Designing a helical minibinder for a DUF1507 family protein

The surface this binder covers, on a DUF1507 family protein from Enterococcaceae, is almost entirely helical. One long helix supplies most of it, running from an acidic end, past a threonine and a phenylalanine, to a largely hydrophobic patch of tyrosine and isoleucine. A neighboring helix adds a flank of nonpolar and charged side chains.

Target sequence: MLLNIIKDDALEALNQEASKIRQLITNQRNYQCITQCKAFEEVVDTQMFGFSKQVEYAQKIGILTREEGTKLIVSLEQELNQVYGLVYDEQKKKDLSNERK

Starting binder, 77 residues: GRREREAQEIYDEYKAKLEAEPSPVGVIAIFSEALDLFYALLAEEPESDEDLQAAERITYAFLDVADRRFDEAKAAQ

In silico complex, binder last:
């Protein structure tokens, strides 16, 4: 009973942390900053690593299963990769347009 | 720069908290609180690339401390 209460609180906290990362990534989806601001990518990578450690610790103390932790990590990584892909594709089109000057 | 100094202040405060915490659950709570502070600091516009990179190095150093403390607390369980 107490372990289930702790697990629910831990899952809510982890989802809130993932939501903060998703908001950061989504706010940058259409902005040039991602492609022109190497520092932003490094900050996102740092946050993703920290989140993975939070998930790892939750798994090691038995609050999360391996499957639950993997799902959280993979889902967020897939969103990040999609955003980077879209932004870089838009920057490439922009670069080709500028070459026609 | 300022960001580096603030990162160092977070590091020093939360490292002391980690070293005093006997339980792995408590280590996770302290770690999560520190991460929120580091993330907020890193999300600010940097004064320079060097200032940001120094703050990031301090953040990663903290993650290493937290990882060691978690393993130690869990082993003592």
């Amino acid at each position: 009973m107490l372990l289930n209460i702790i697990k629910d609180d831990a899952l809510e906290a982890l989802n809130q942390e993932a939501s903060k990362i998703r908001q950061l990534i989504t706010n940058q989806r259409n902005y040039q900053c991602i492609t022109q601001c190497k520092a932003f990518e490094e900050v996102v990578d740092t946050q993703m690593f920290g989140f993975s450690k939070q998930v790892e610790y939750a798994q090691k103390i038995g609050i999360l299963t391996r499957e639950e932790g993997t799902k959280l990590i993979v889902s967020l990584e897939q969103e990040l990769n999609q955003v980077y892909g879209l932004v870089y594709d838009e920057q490439k089109k922009k670069d080709l347009s500028n070459e026609r000057k | 720069g300022r960001r580096e100094r603030e990162a160092q202040e977070i590091y020093d405060e939360y490292k002391a908290k980690l070293e005093a915490e006997p339980s792995p659950v408590g280590v996770i709570a302290i770690f999560s609180e520190a991460l929120d502070l580091f993330y907020a600091l890193l999300a600010e516009e940097p004064e320079s690339d060097e200032d940001l990179q120094a703050a990031e190095r301090i953040t990663y150093a903290f993650l290493d401390v937290a990882d060691r403390r978690f393993d130690e607390a869990k082993a003592a369980q």

The binder lays its second and third helices across this surface. Each step adds mutations to the parent sequence, meaning the best design so far, and is compared with it. All structures and outcomes here come from computational prediction, and none has been measured in an experiment.

1. Serine in place of Tyr39, with isoleucine in place of Phe70, makes the binder far less likely to bind, by the model. In the parent sequence, Tyr39 hydrogen-bonds to the backbone of target Gln47 and Phe51, while Phe70 rests against target Tyr57, Lys60 and Ile61. The variant cannot be placed reliably. Shrinking two aromatic side chains at once may remove too much support.

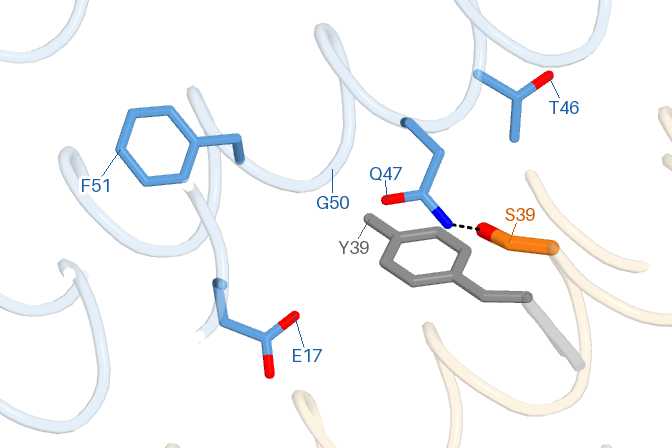
Serine (orange) in place of binder Tyr39 (gray), with target residues including Glu17, Gln47 and Phe51 in blue. Each close-up shows one of several predicted models, with close polar atoms joined by dashes; the text goes by what most predictions agree on, which may be fewer bonds.

2. With arginine in place of Glu56 and leucine in place of Lys74, the modelled interface improves. Binder Glu56 sits close to target Glu42, acid beside acid. Arginine removes that mismatch and hydrogen-bonds to the target's Glu42 backbone and Thr46, while binder Gln53 also bonds to Glu42. Leu74 only grazes target Lys60, so the arginine seems the likelier contributor, though it is not tested alone. Both mutations join the parent sequence.

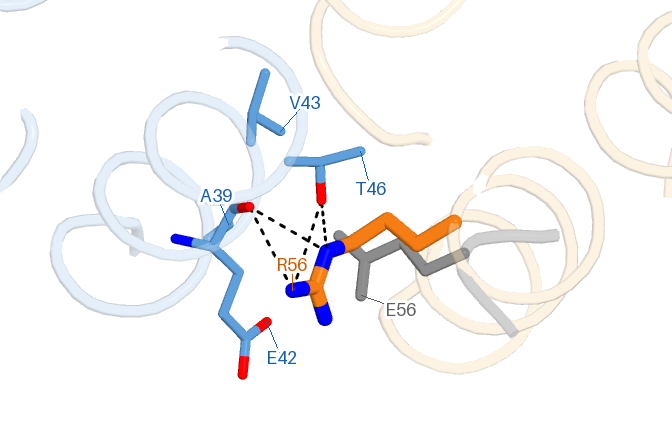
Arginine in place of binder Glu56, with target Ala39, Glu42, Val43 and Thr46.

3. Phenylalanine in place of Ile28 and lysine in place of Glu45 leave the ranking about level. The ring keeps the isoleucine's contacts with target Tyr57 and Ile61 and also reaches Ala10, Gln54, Ala58 and Ile63. In the binder's loop, position 45 loses a faint contact with target Tyr31. The contacts do not explain why the wider packing brings no net gain, and neither mutation is kept.

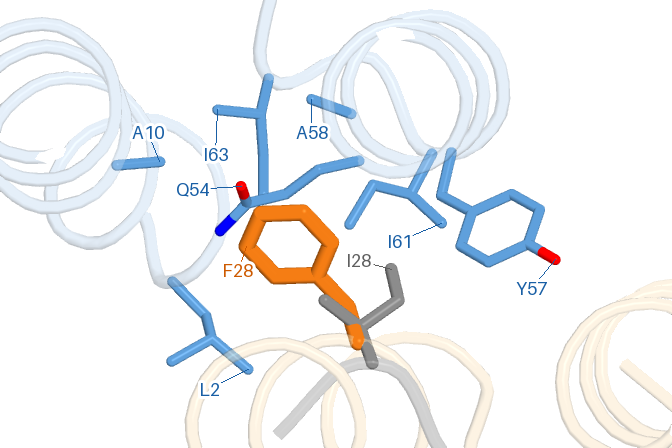
Phenylalanine in place of binder Ile28, with target residues including Ala10, Tyr57 and Ile61.

4. Lysine in place of Arg56, with tryptophan in place of Phe70, is computed to be strongly unfavorable. The mutations alter both ends of the binder's third helix, one facing target Glu42 and Thr46, the other the patch around target Tyr57. No dependable complex emerges to show which end gives way.

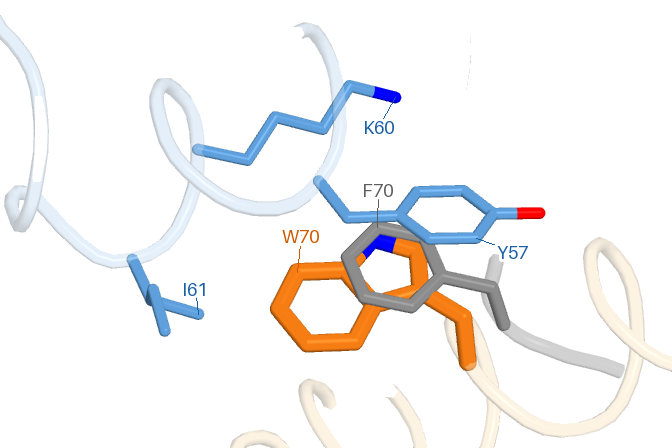
Tryptophan in place of binder Phe70, with target Tyr57, Lys60 and Ile61.

5. A binder with lysine in place of Leu42 and tyrosine in place of Phe70 ranks far lower. Leu42 normally lies against target Val43 and Thr46, where a charge could be costly to bury, and tyrosine would bring a polar hydroxyl to the patch around target Ile61. Either could matter, but the variant's position is too uncertain to tell.

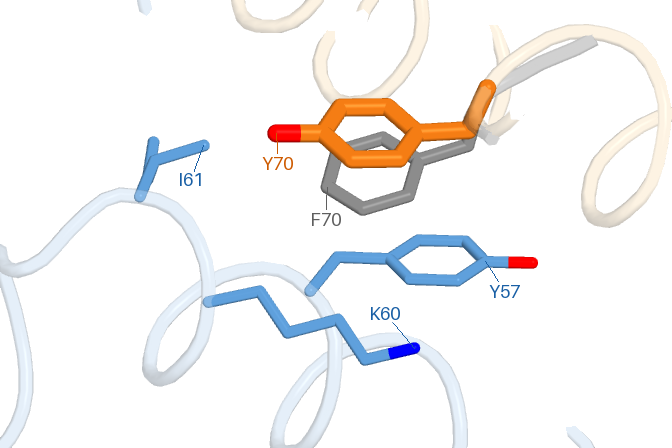
Tyrosine in place of binder Phe70, overlaid on the parent's pose beside target Tyr57, Lys60 and Ile61.

6. With phenylalanine in place of Leu35 and tryptophan in place of Phe70, the modelled interface deteriorates sharply. Binder Leu35 fits against target Gly50 and Gln54 in the middle of the site. Glycine lets helices approach closely, so a larger residue might crowd this spot, as tryptophan might crowd its own. Without a trustworthy structure, that remains an inference.

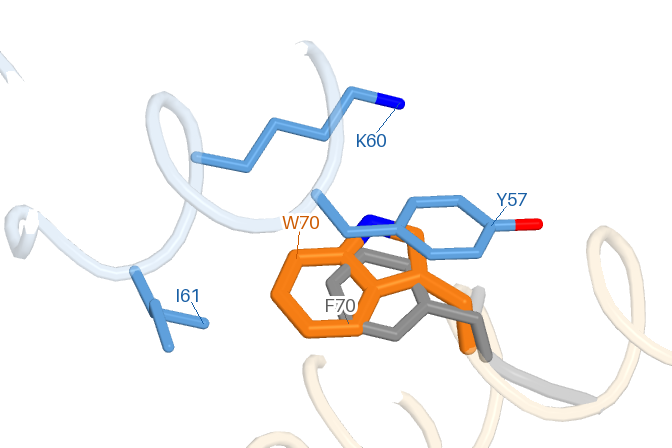
Target Tyr57, Lys60 and Ile61 around tryptophan in place of binder Phe70.

7. Valine in place of Ala43, with tryptophan in place of Phe70, ranks far lower. Binder Ala43 only brushes target Leu24 in the parent sequence, and the variant settles into no clear arrangement. Tryptophan is the common factor in steps 4, 6 and 7, which makes it the main suspect.

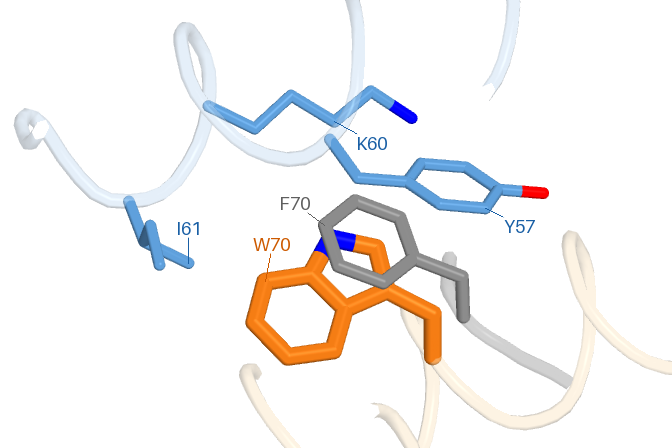
Tryptophan in place of Phe70 on the binder, facing target Tyr57, Lys60 and Ile61.

8. Given serine in place of Asp36 and alanine in place of Tyr60, the design is much less likely to bind, by the model. Serine cannot keep Asp36's salt bridge to target Lys20, and alanine lacks the side chain that covers target Thr46 and Phe49 and hydrogen-bonds to the former. The predicted placement is unreliable, and the two effects cannot be separated.

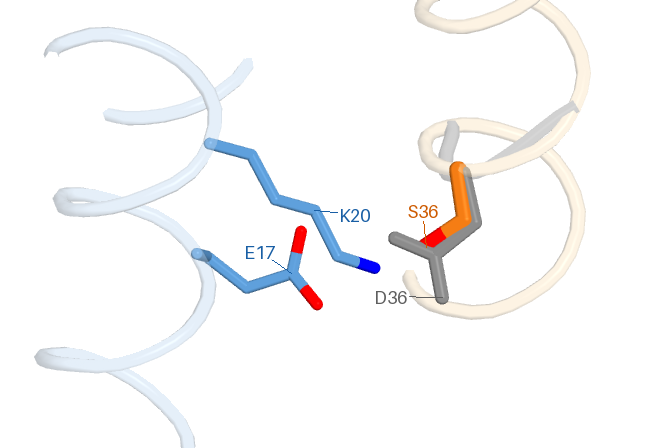
Serine in place of binder Asp36, overlaid on the parent's pose beside target Glu17 and Lys20.

9. Lysine in place of Arg56 and aspartate in place of Tyr60 are computed to be roughly neutral, and the parent sequence stands. Lys56 still meets target Glu42 and hydrogen-bonds to Thr46, while Asp60 hardly reaches Thr46 and leaves target Phe49. The ring at binder position 60 thus appears dispensable here. The tolerance of lysine also points further toward tryptophan as the problem in step 4.

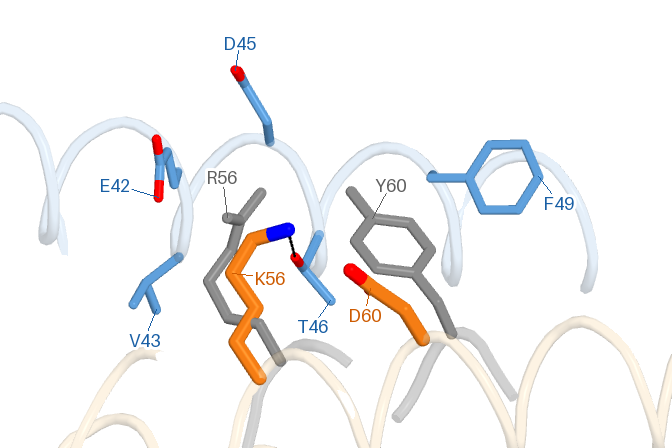
Lysine in place of binder Arg56 and aspartate in place of Tyr60, near target Glu42, Thr46 and Phe49.

10. Phenylalanine in place of Ile28, with serine in place of Tyr39, is computed to be favorable. Phe28 spans both target helices, touching Ala10 as well as Gln54, Tyr57, Ala58 and Ile61. Ser39 gives up the bond to target Phe51, stays against Gln47 and gains a hydrogen bond to Glu17. Since Phe28 brings no gain in step 3 and Ser39 is part of the loss in step 1, the benefit may depend on the pairing. Both are carried forward.

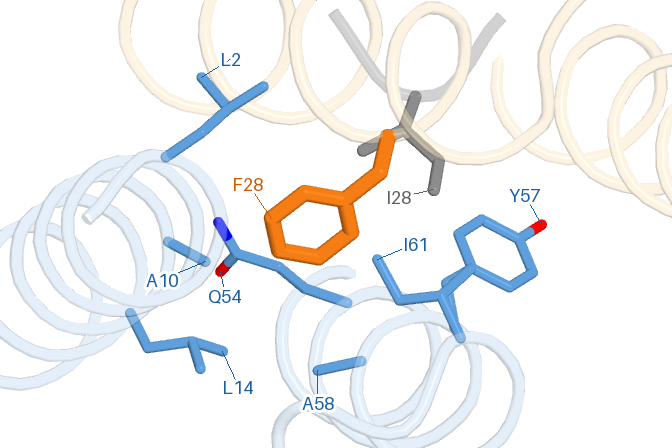
Phenylalanine in place of binder Ile28, among target residues including Ala10, Gln54, Tyr57 and Ile61.

11. The ranking hardly moves with asparagine in place of Ser32 and glutamine in place of Leu35. Asn32 preserves the hydrogen bond to target Gln54 and adds contact with Ala13. Gln35 stays against target Gly50 and Gln54 but no longer touches Glu17. These amides apparently do much the same job as the residues they replace, and neither is adopted.

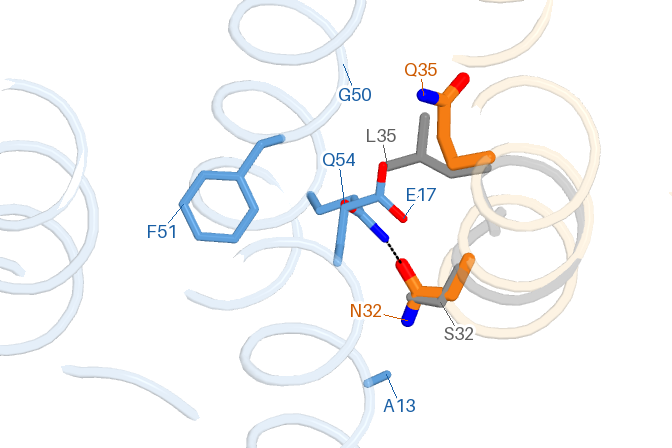
Asparagine in place of binder Ser32 and glutamine in place of Leu35, near target Ala13, Gly50 and Gln54.

12. Leucine in place of Ala43 and alanine in place of Asp67 rank alongside the parent sequence, which is retained. Leu43 gains packing against target Lys20 and Leu24. Ala67 loses the salt bridge to target Lys53 and a hydrogen bond to Tyr57, but also removes an acid from beside target Glu56. The gains and losses may cancel.

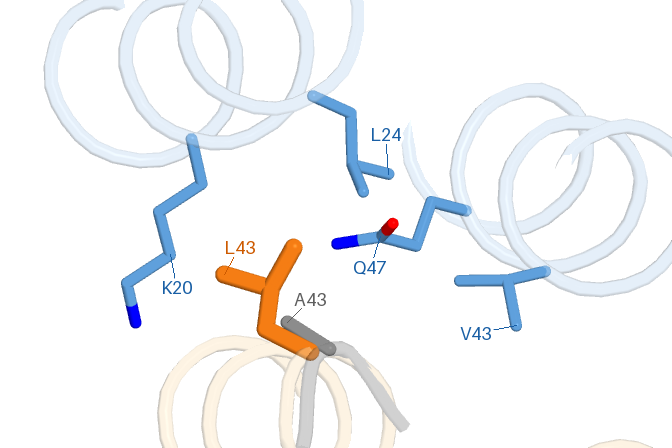
Leucine in place of binder Ala43, with target Lys20, Leu24, Val43 and Gln47.

13. Threonine in place of Leu35, with tryptophan in place of Phe70, is computed to be highly unfavorable. The shorter Thr35 keeps target Gln54 but loses Glu17 and Gly50. Trp70 touches the same target residues as phenylalanine, yet binder Phe28 loses contact with target Ile61. The bulkier ring may disturb its neighbor's packing, though the thinner contact at position 35 could also contribute.

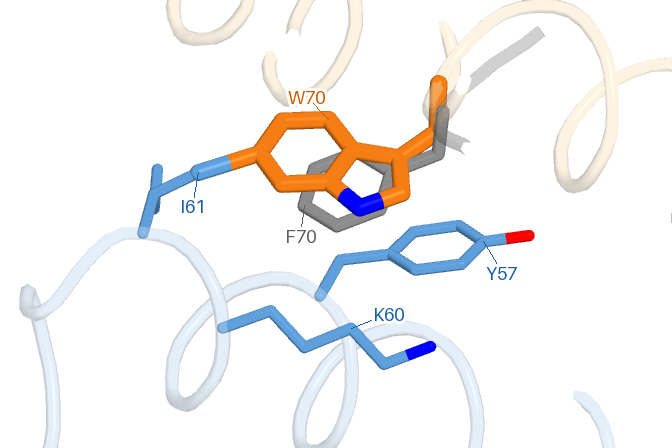
Tryptophan in place of binder Phe70, next to target Tyr57, Lys60 and Ile61.

14. Phenylalanine in place of Ala29 and serine in place of Asp36 make the design more likely to bind, by the model. Ala29 has no lasting contact, whereas Phe29 lies on target Ile6, Asp9 and Ala10. Ser36 trades the salt bridge to target Lys20 for hydrogen bonding and removes a negative charge near Glu17. Binder Val25 also meets target Ile61. Added packing and reduced repulsion may both help, and the pair enters the parent sequence.

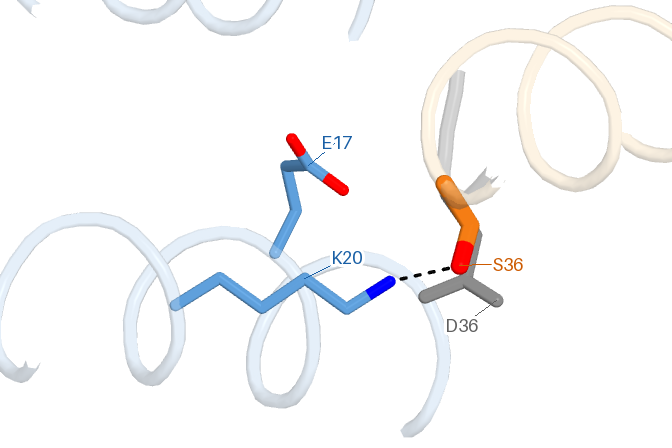
Serine in place of binder Asp36, with target Glu17 and Lys20.

15. Phenylalanine in place of Leu42, with isoleucine in place of Gln53, makes no clear difference and is not kept. Binder position 42 shifts from target Thr46 to Val43 and Gln47. Position 53 exchanges a hydrogen bond to target Glu42 for nonpolar contact with Ala39. Overall, this looks like an even trade.

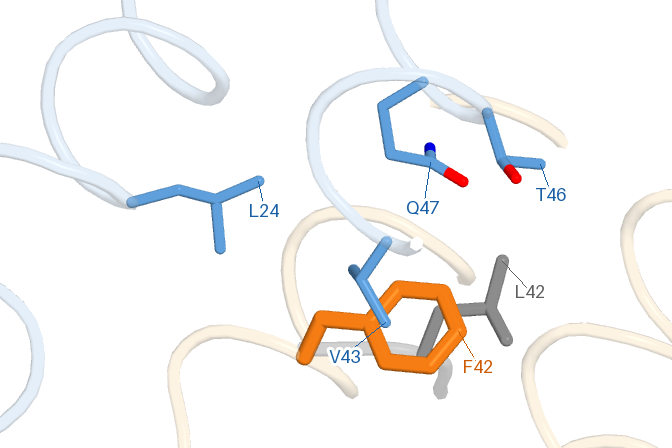
Phenylalanine in place of binder Leu42, with target Leu24, Val43, Thr46 and Gln47.

16. With phenylalanine in place of Tyr60 and isoleucine in place of Phe70, the modelled interface holds steady and the parent sequence stays. Phe60 covers target Thr46 and Phe49 without the tyrosine's hydrogen bond. Ile70 loses target Lys60 but keeps Tyr57 and Ile61, while binder Ala66 and Asp67 gain packing against Tyr57. Isoleucine is tolerated here, so the loss in step 1 probably depends on its partner mutation or on that earlier sequence.

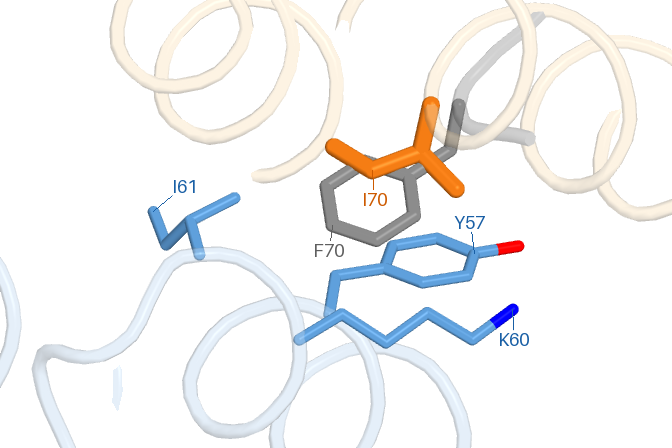
Isoleucine in place of binder Phe70, with target Tyr57, Lys60 and Ile61.

17. Tyrosine in place of Phe31 and arginine in place of Leu52 rank about the same as the parent sequence. Tyr31 remains against target Lys53, Gln54 and Tyr57 and adds a hydrogen bond to the Gly50 backbone. Arg52 touches target Ala39 and Val43, as leucine does. The new bond may only repay the cost of taking a hydroxyl out of water, and neither mutation is retained.

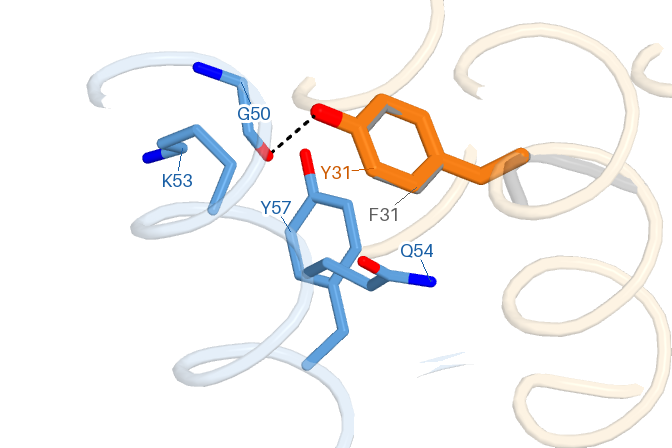
Tyrosine in place of binder Phe31, with target Gly50, Lys53, Gln54 and Tyr57.

The best design is the one from step 14, which ranks far higher than the start. It differs by Phe28, Phe29, Ser36, Ser39, Arg56 and Leu74, and its interface is predicted with confidence.

Final binder: GRREREAQEIYDEYKAKLEAEPSPVGVFFIFSEALSLFSALLAEEPESDEDLQAARRITYAFLDVADRRFDEALAAQ

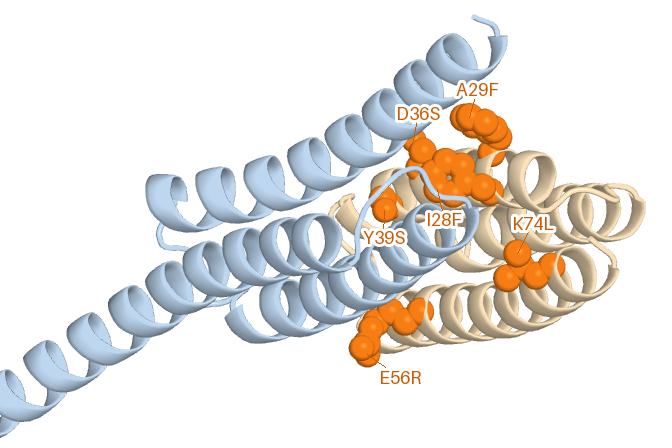
The final complex, with the target in pale blue, the binder in pale orange and side chains that differ from the start as orange spheres.

What does this target want from a binder? The predictions favor broad hydrophobic coverage at one end of the site. Binder Phe28, Phe31 and Phe70 gather around target Tyr57, and Phe29 extends the packing to target Ile6 and Ala10. In the middle, leucine or glutamine at binder position 35 reaches target Gly50 and Gln54, while serine or asparagine at position 32 hydrogen-bonds to Gln54.

Near the target's charges, the predictions favor hydrogen bonding without added repulsion: small, neutral serines at binder positions 36 and 39 beside target Lys20 and Glu17, and arginine or lysine at position 56 beside target Glu42 and Thr46. Binder positions 43, 52, 53, 60 and 67 each accept a quite different side chain in at least one pairing, so an existing contact is not necessarily an essential one.

The clearest thing to avoid is tryptophan at binder position 70, which ranks far lower with every partner tried. Tyrosine there, lysine at 42, alanine at 60, and phenylalanine or threonine at 35 also appear only in much poorer variants, and acids at 36 and 56 are absent from the best. Because every step changes two residues, these preferences are inferred from combinations, and a mutation that suits one parent sequence may not suit another.